# Side-chain swaps in a minibinder against human Mucin-6

An isoleucine sits beside a proline in a loop of the target, human Mucin-6 (MUC6), and side chains from a 98-residue minibinder gathered around it. The structures and binding effects described here were all predicted by computation, and none was measured.

Target sequence: GHCSLEGGSFVTTFDARPYRFHGTCTYILLQSPQLPEDGALMAVYDKSGVSHSETSLVAVVYLSRQDKIVISQDEVVTNNGEAKWLPYKTRNITVFRQTSTHLQMATSFGLELVVQLRPIFQAYVTVGPQFRGQTRGLCGNFNGDTTDDFTTSMGIAEGTASLFVDSWRAGNCPAALERETDPCS

Starting binder sequence: GSAEEIRKLVEDAKKELEEARRLFEEAKRLAEEGNLEEAERLLTESILELLEAIFELREAARLAGDERLTEELERLAEELLKLIIEVERLYIEIEREE

Structure prediction before any mutation:
Amino acid sequence: GHCSLEGGSFVTTFDARPYRFHGTCTYILLQSPQLPEDGALMAVYDKSGVSHSETSLVAVVYLSRQDKIVISQDEVVTNNGEAKWLPYKTRNITVFRQTSTHLQMATSFGLELVVQLRPIFQAYVTVGPQFRGQTRGLCGNFNGDTTDDFTTSMGIAEGTASLFVDSWRAGNCPAALERETDPCS
Amino acid sequence: GSAEEIRKLVEDAKKELEEARRLFEEAKRLAEEGNLEEAERLLTESILELLEAIFELREAARLAGDERLTEELERLAEELLKLIIEVERLYIEIEREE
Repeated sequence: GHCSLEGGSFVTTFDARPYRFHGTCTYILLQSPQLPEDGALMAVYDKSGVSHSETSLVAVVYLSRQDKIVISQDEVVTNNGEAKWLPYKTRNITVFRQTSTHLQMATSFGLELVVQLRPIFQAYVTVGPQFRGQTRGLCGNFNGDTTDDFTTSMGIAEGTASLFVDSWRAGNCPAALERETDPCS
Repeated sequence: GSAEEIRKLVEDAKKELEEARRLFEEAKRLAEEGNLEEAERLLTESILELLEAIFELREAARLAGDERLTEELERLAEELLKLIIEVERLYIEIEREE
């Protein structure tokens, strides 16, 4: 299964459903019982400096009970707040520089993350077949059906990306709707 | 999906492809003139235009009710991905020269 986070705030789910959203929050990309220690993959979006999108991806975070690995747009990799030289290795996770423009996080539990740093910060998530039907978040549910990939954190299938994306916010972020109601317009 | 909606998505993708090609050619000319910073900016804009076109083609393919049309739209999106790789290669080449 493949999920991508590409420039312009574009996402393609594990079931190949494309969508776009604009938001400035941390979002849950992937949760699954296949990830050890309550693991989750998250994406951080912030305001963009480019003309084609209001927001863009600025970091990818892998969070579990043991690790909080952050791969950021500034090419700094941290674990639990401590900057790490690459290659960096735990028992189950290796993070290394694949090329001058790409970093890779490889795991023993069937999750692979490739981050393109330049020219545009992008992320590519690959999961093994054991994840089929067992994923939640912005990357969808990996069940072979695009009609329910917009399933919210409450289990409700939505028809629009914005409601779906807002349901997967992590932490105290302003809702995208507050930005759309600018009083000056 | 609606045939009208698919047609509009494809039309928008064509406009974005045309703009992306214009930006790519202008960036090549700027690089030959030594204006590397502006060339890099235009290459980034070209990639963003191509990504918008690709996502419109992917949505059109999802809405298509015909297997031939779906395959054709997906093939077009794949051709745009190849163009992105070409644009990215020039960007990296220019960046290394700085």

That isoleucine, the target's Ile120, met Thr44, Ile47 and Leu48 of the binder's second helix. Farther along the helix, Leu51, Glu52 and Phe55 lay across the target strands bearing Glu6, Phe10 and Pro18. From the binder's third helix, Glu88, Tyr91 and Glu95 reached the target between Gln116 and Pro119. This binder served as the first working design, the best so far, on which swaps were made and judged.

## Trial 1: Leu48Ile and Ile92Val

Consider Leu48Ile with Ile92Val, a pair that worsened predicted binding. On the second helix, Ile48 kept leucine's contacts with the target's Gly7, Val50, His52 and Ile120. On the third, the shorter Val92 only grazed the target's Thr101, where isoleucine had rested. Binder Glu45 gained a hydrogen bond to target Ser51.

Isoleucine branches closer to the backbone than leucine and may have fitted less comfortably, but neither swap was tested alone. Both were dropped.

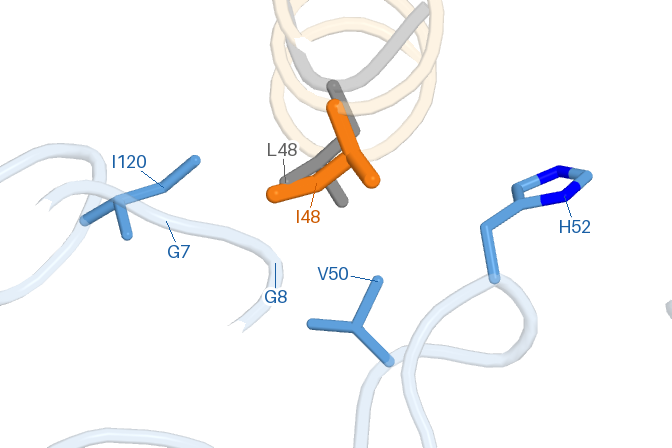
Leu48Ile, with the old side chain in gray, the new one in orange, and target residues including Gly7, Val50, His52 and Ile120 in blue. Throughout, dashed lines are the polar contacts of just the one model drawn; a bond that most other predictions lack is treated as absent in the text.

## Trial 2: Thr44Met and Leu51Val

For the binder in complex with the target, Thr44Met with Leu51Val was predicted to reduce affinity sharply. Met44 reached the target's Pro119 as well as Ile120. Val51 stayed against target Gly7 but traded Glu6 for Phe10. Among other shifts, binder Glu95 stopped packing against target Arg118.

Valine is shorter than leucine and less suited to a helix, so it may have weakened the middle of the interface, though methionine could share the blame. The working design stood.

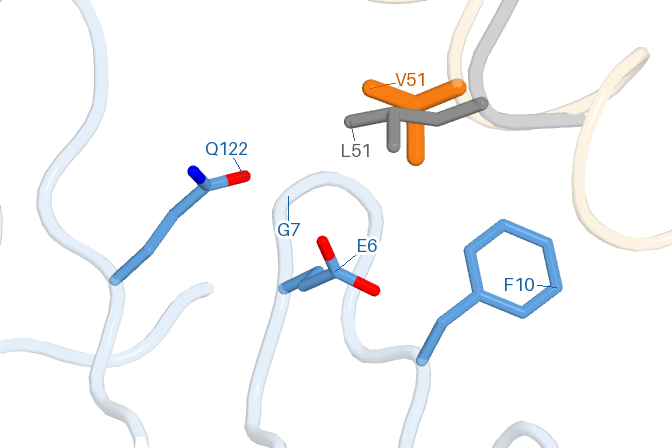
Leu51Val beside the target's Glu6, Gly7, Phe10 and Gln122.

## Trial 3: Thr44Ile and Ile92Val

With Thr44Ile and Ile92Val in place, the target was engaged slightly better in the model than by the working design. Ile44 leaned on the target's Ile120, as threonine had, while Val92 again drew back from target Thr101.

Isoleucine keeps threonine's branched shape but replaces the hydroxyl with hydrocarbon, plausibly a better match for a nonpolar partner. This trial alone could not divide the credit, and both swaps entered the working design.

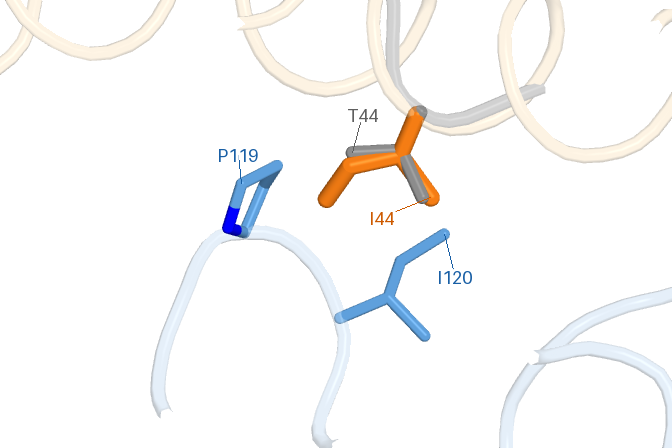
Thr44Ile beside the target's Pro119 and Ile120.

## Trial 4: Ile44Thr and Glu88Phe

After Ile44Thr and Glu88Phe, the binder was expected to bind more loosely. On the third helix, Glu88 had hydrogen-bonded to the target's Gln116. Phe88 lay against target Thr101 and Pro119 but could not make that bond. Thr44 touched target Pro119 and Ile120, while binder Ile47 left Pro119 and binder Arg58 lost its salt bridge to target Glu6.

The ring's added surface apparently did not repay these losses, although the reversion at 44 may also have contributed. Neither swap was kept.

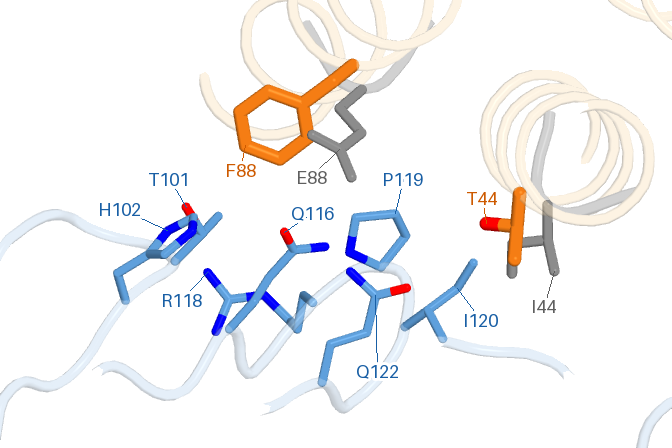
Glu88Phe and Ile44Thr among target residues including Thr101, Gln116, Pro119 and Ile120.

## Trial 5: Leu81Arg

When Leu81Arg was introduced into the binder, predicted binding to the target improved. Leu81, on the third helix, had made no lasting contact with the target. Arginine, longer and positively charged, formed a salt bridge with the target's Glu6, and binder Arg58 gave up its own bridge to that residue.

The glutamate had thus changed partners, which suggests that position 81 offered a better approach to its charge. Arg81 joined the working design.

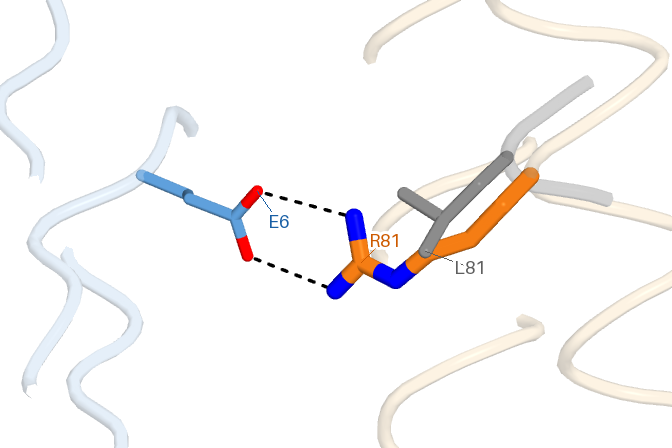
Leu81Arg beside the target's Glu6.

## Trial 6: Ile44Thr, Arg81Leu and Ile84Leu

Consider Ile44Thr, Arg81Leu and Ile84Leu, which together greatly worsened modelled binding. Thr44 still touched the target's Ile120, but Leu81 could not bridge to target Glu6, and binder Arg58 lost its hold on target Thr12 and Pro18.

Undoing earlier gains probably explained much of the decline. Position 84, on the third helix, had no stable target contact with either side chain, so any effect there was presumably indirect. All three swaps were discarded.

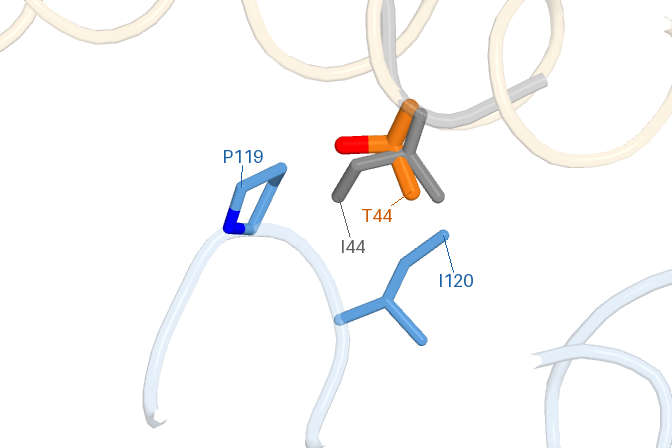
Ile44Thr beside the target's Pro119 and Ile120.

## Trial 7: Arg62Tyr

For the binder in complex with the target, Arg62Tyr was computed to be roughly affinity-neutral. Arg62, on the second helix, had held a positive charge near the target's Arg17. Tyrosine removed that pairing and settled against target Arg17 and Thr146.

Nearby, binder Arg58 regained its bridge to target Glu6 but lost its hydrogen bond to Thr12, and binder Phe55 left target Tyr19. Gains and losses may have cancelled. The working design retained Arg62.

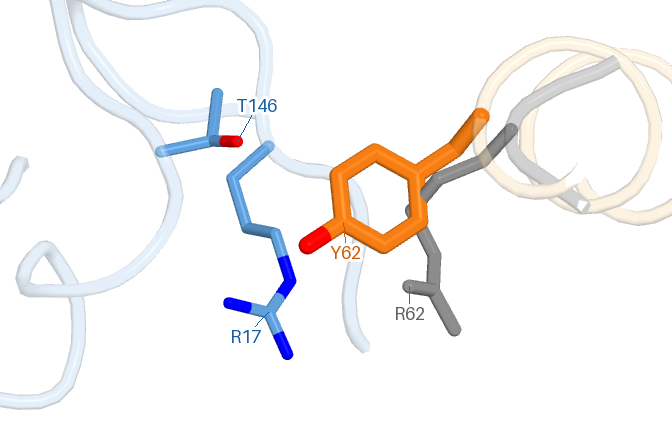
Arg62Tyr beside the target's Arg17 and Thr146.

## Trial 8: Glu59Leu and Arg62Tyr

With Glu59Leu and Arg62Tyr in place, the target was predicted to be engaged about as well as by the working design. Glu59 had lacked a regular partner on the target, whereas Leu59 reached its Pro18. Tyr62 covered target Arg17, Pro18 and Thr146.

Binder Glu45 and Arg58 gained polar contacts, but binder Glu52 lost its salt bridge to target Arg20. Extra packing at this end of the second helix brought no evident net benefit, and neither swap was adopted.

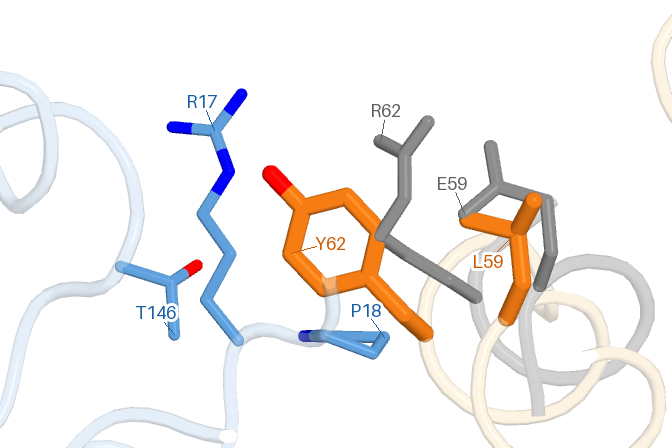
Glu59Leu and Arg62Tyr beside the target's Arg17, Pro18 and Thr146.

## Trial 9: Ile44Thr, Arg81Leu and Val92Tyr

After Ile44Thr, Arg81Leu and Val92Tyr, the modelled binder held the target more loosely. Val92 had only brushed the target's Ser100 and Thr101. Tyr92 packed against target Thr101 and Pro119 and hydrogen-bonded to Gln116 and the backbone of Arg118.

Thr44 remained on target Ile120, but the bridge from binder position 81 to target Glu6 vanished again. The reversions probably outweighed whatever tyrosine offered, leaving its own value unknown. The working design was unchanged.

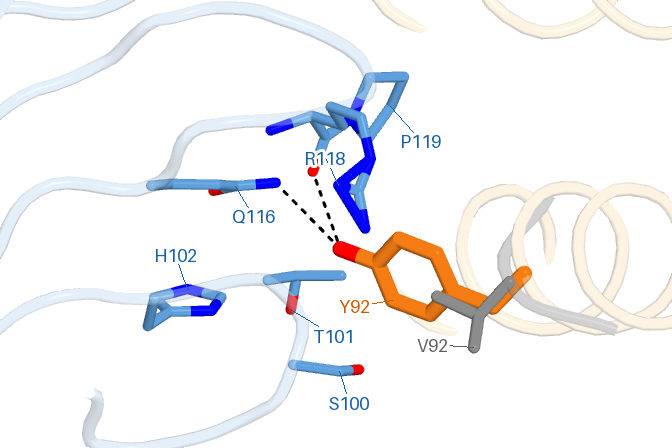
Val92Tyr among target residues including Thr101, Gln116, Arg118 and Pro119.

## Trial 10: Ile44Thr

When Ile44Thr alone was introduced, predicted binding weakened slightly. Both side chains rested on the target's Ile120, so the difference probably lay in how well each matched that nonpolar surface.

This trial isolated position 44 and supported a modest role for isoleucine in trial 3. It also suggested that threonine explained only part of the declines in trials 4, 6 and 9. Ile44 stayed.

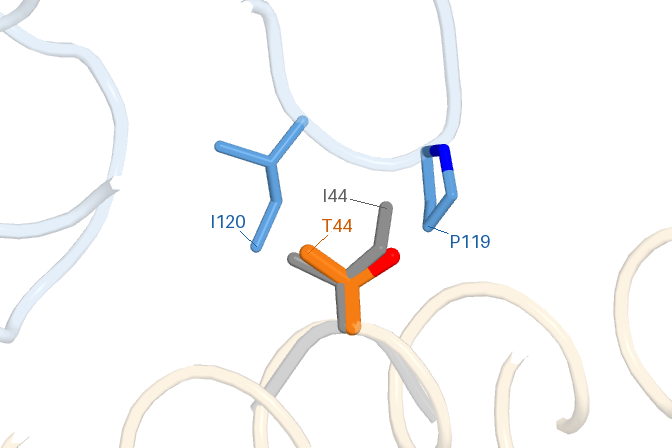
Ile44Thr with the target's Pro119 and Ile120.

## Trial 11: Arg58Tyr

For the binder in complex with the target, Arg58Tyr slightly enhanced predicted affinity. On the second helix, Arg58 had touched the target's Thr12 and Pro18 and hydrogen-bonded to Thr12. Tyrosine kept only the Pro18 contact, and binder Phe55 slipped off target Tyr19.

The contacts alone did not explain the gain. Aromatic rings often stack well on proline, and arginine may have become dispensable once binder Arg81 paired with target Glu6. Tyr58 was carried forward.

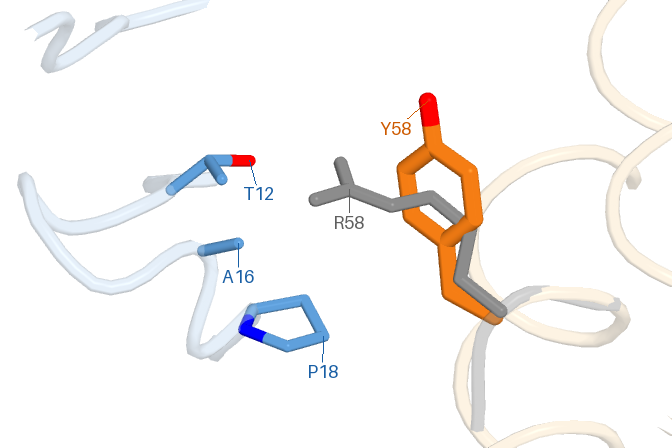
Arg58Tyr beside the target's Thr12, Ala16 and Pro18.

## Trial 12: Glu49His

With Glu49His in place, the target was engaged about as well in the model as by the working design. At this second-helix position, histidine packed against the target's His52 and hydrogen-bonded to it, just as glutamate had. A polar partner therefore seemed sufficient, with or without a negative charge. Glu49 remained.

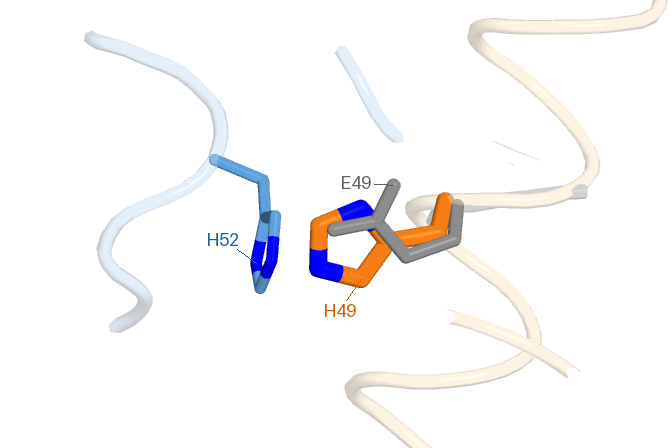
Glu49His beside the target's His52.

## Trial 13: Ile44Thr, Tyr58Arg and Arg81Tyr

After Ile44Thr, Tyr58Arg and Arg81Tyr, the binder was predicted to bind less tightly. Thr44 stayed against the target's Ile120, and Arg58 recovered its hydrogen bond to target Thr12. Tyr81 touched target Glu6, offering a hydrogen bond in place of the salt bridge.

A neutral hydroxyl may have served the glutamate less well than a positive charge, but two small gains were undone at the same time. None of these swaps was kept.

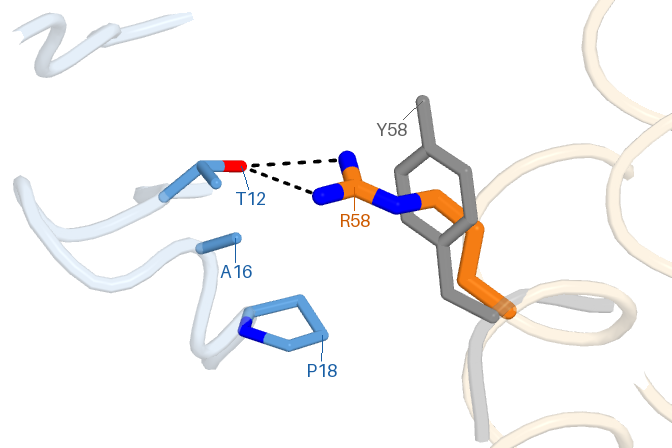
Tyr58Arg beside the target's Thr12, Ala16 and Pro18.

## Trial 14: Leu51His

When Leu51His was introduced, computed binding to the target weakened. Histidine preserved leucine's contacts with the target's Glu6, Gly7 and Phe10 and added a hydrogen bond to target Gln122. Binder Phe55 regained target Tyr19, while binder Glu49 lost its hydrogen bond to target His52.

Pulling a polar ring away from water may have cost more than the new bond returned. Leu51 was retained.

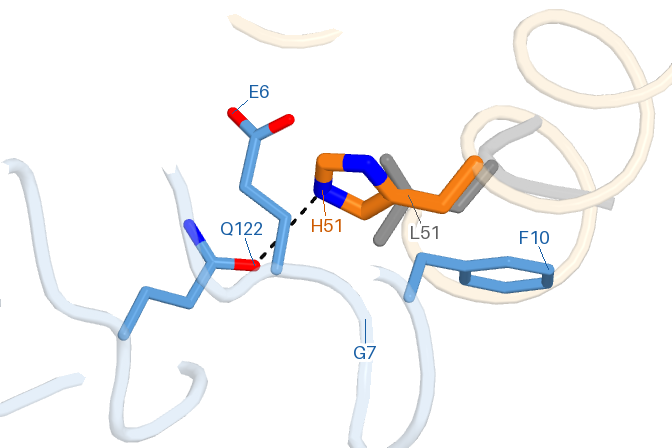
Leu51His beside the target's Glu6, Gly7, Phe10 and Gln122.

## The resulting design

The best design came from trial 11 and carried Thr44Ile, Arg58Tyr, Leu81Arg and Ile92Val. Its predicted binding was far better than the starting binder's, and its interface was modelled with confidence.

Final binder sequence: GSAEEIRKLVEDAKKELEEARRLFEEAKRLAEEGNLEEAERLLIESILELLEAIFELYEAARLAGDERLTEELERLAEELRKLIIEVERLYVEIEREE

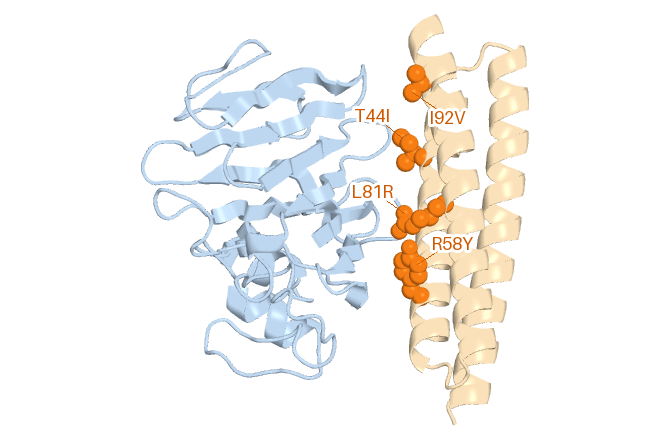
The whole final complex, with the target in pale blue, the binder in pale orange, and side chains that differ from the start as orange spheres.

## What this target wants from a binder

The predictions favored a nonpolar stripe along the binder's second helix: Ile44, Ile47 and Leu48 around the target's Ile120, Leu51 over target Gly7 and Phe10, and aromatic Phe55 and Tyr58 against target Pro18. The clearest single gain came from arginine at binder position 81, facing target Glu6. Binder Glu52, Glu88 and Glu95 supplied polar partners for target Arg20, Gln116 and Arg118 respectively, though none was tested alone. Binder position 49 accepted glutamate or histidine, and position 62 arginine or tyrosine.

The predictions disfavored a polar ring at binder position 51 and, mildly, threonine at 44. Ile48, Val51, Phe88 and the removal of Arg81 also accompanied weaker predicted binding, though only in combined swaps. Extra contacts alone were no reliable guide, and matching each side chain's chemistry to its target partner appeared to matter more.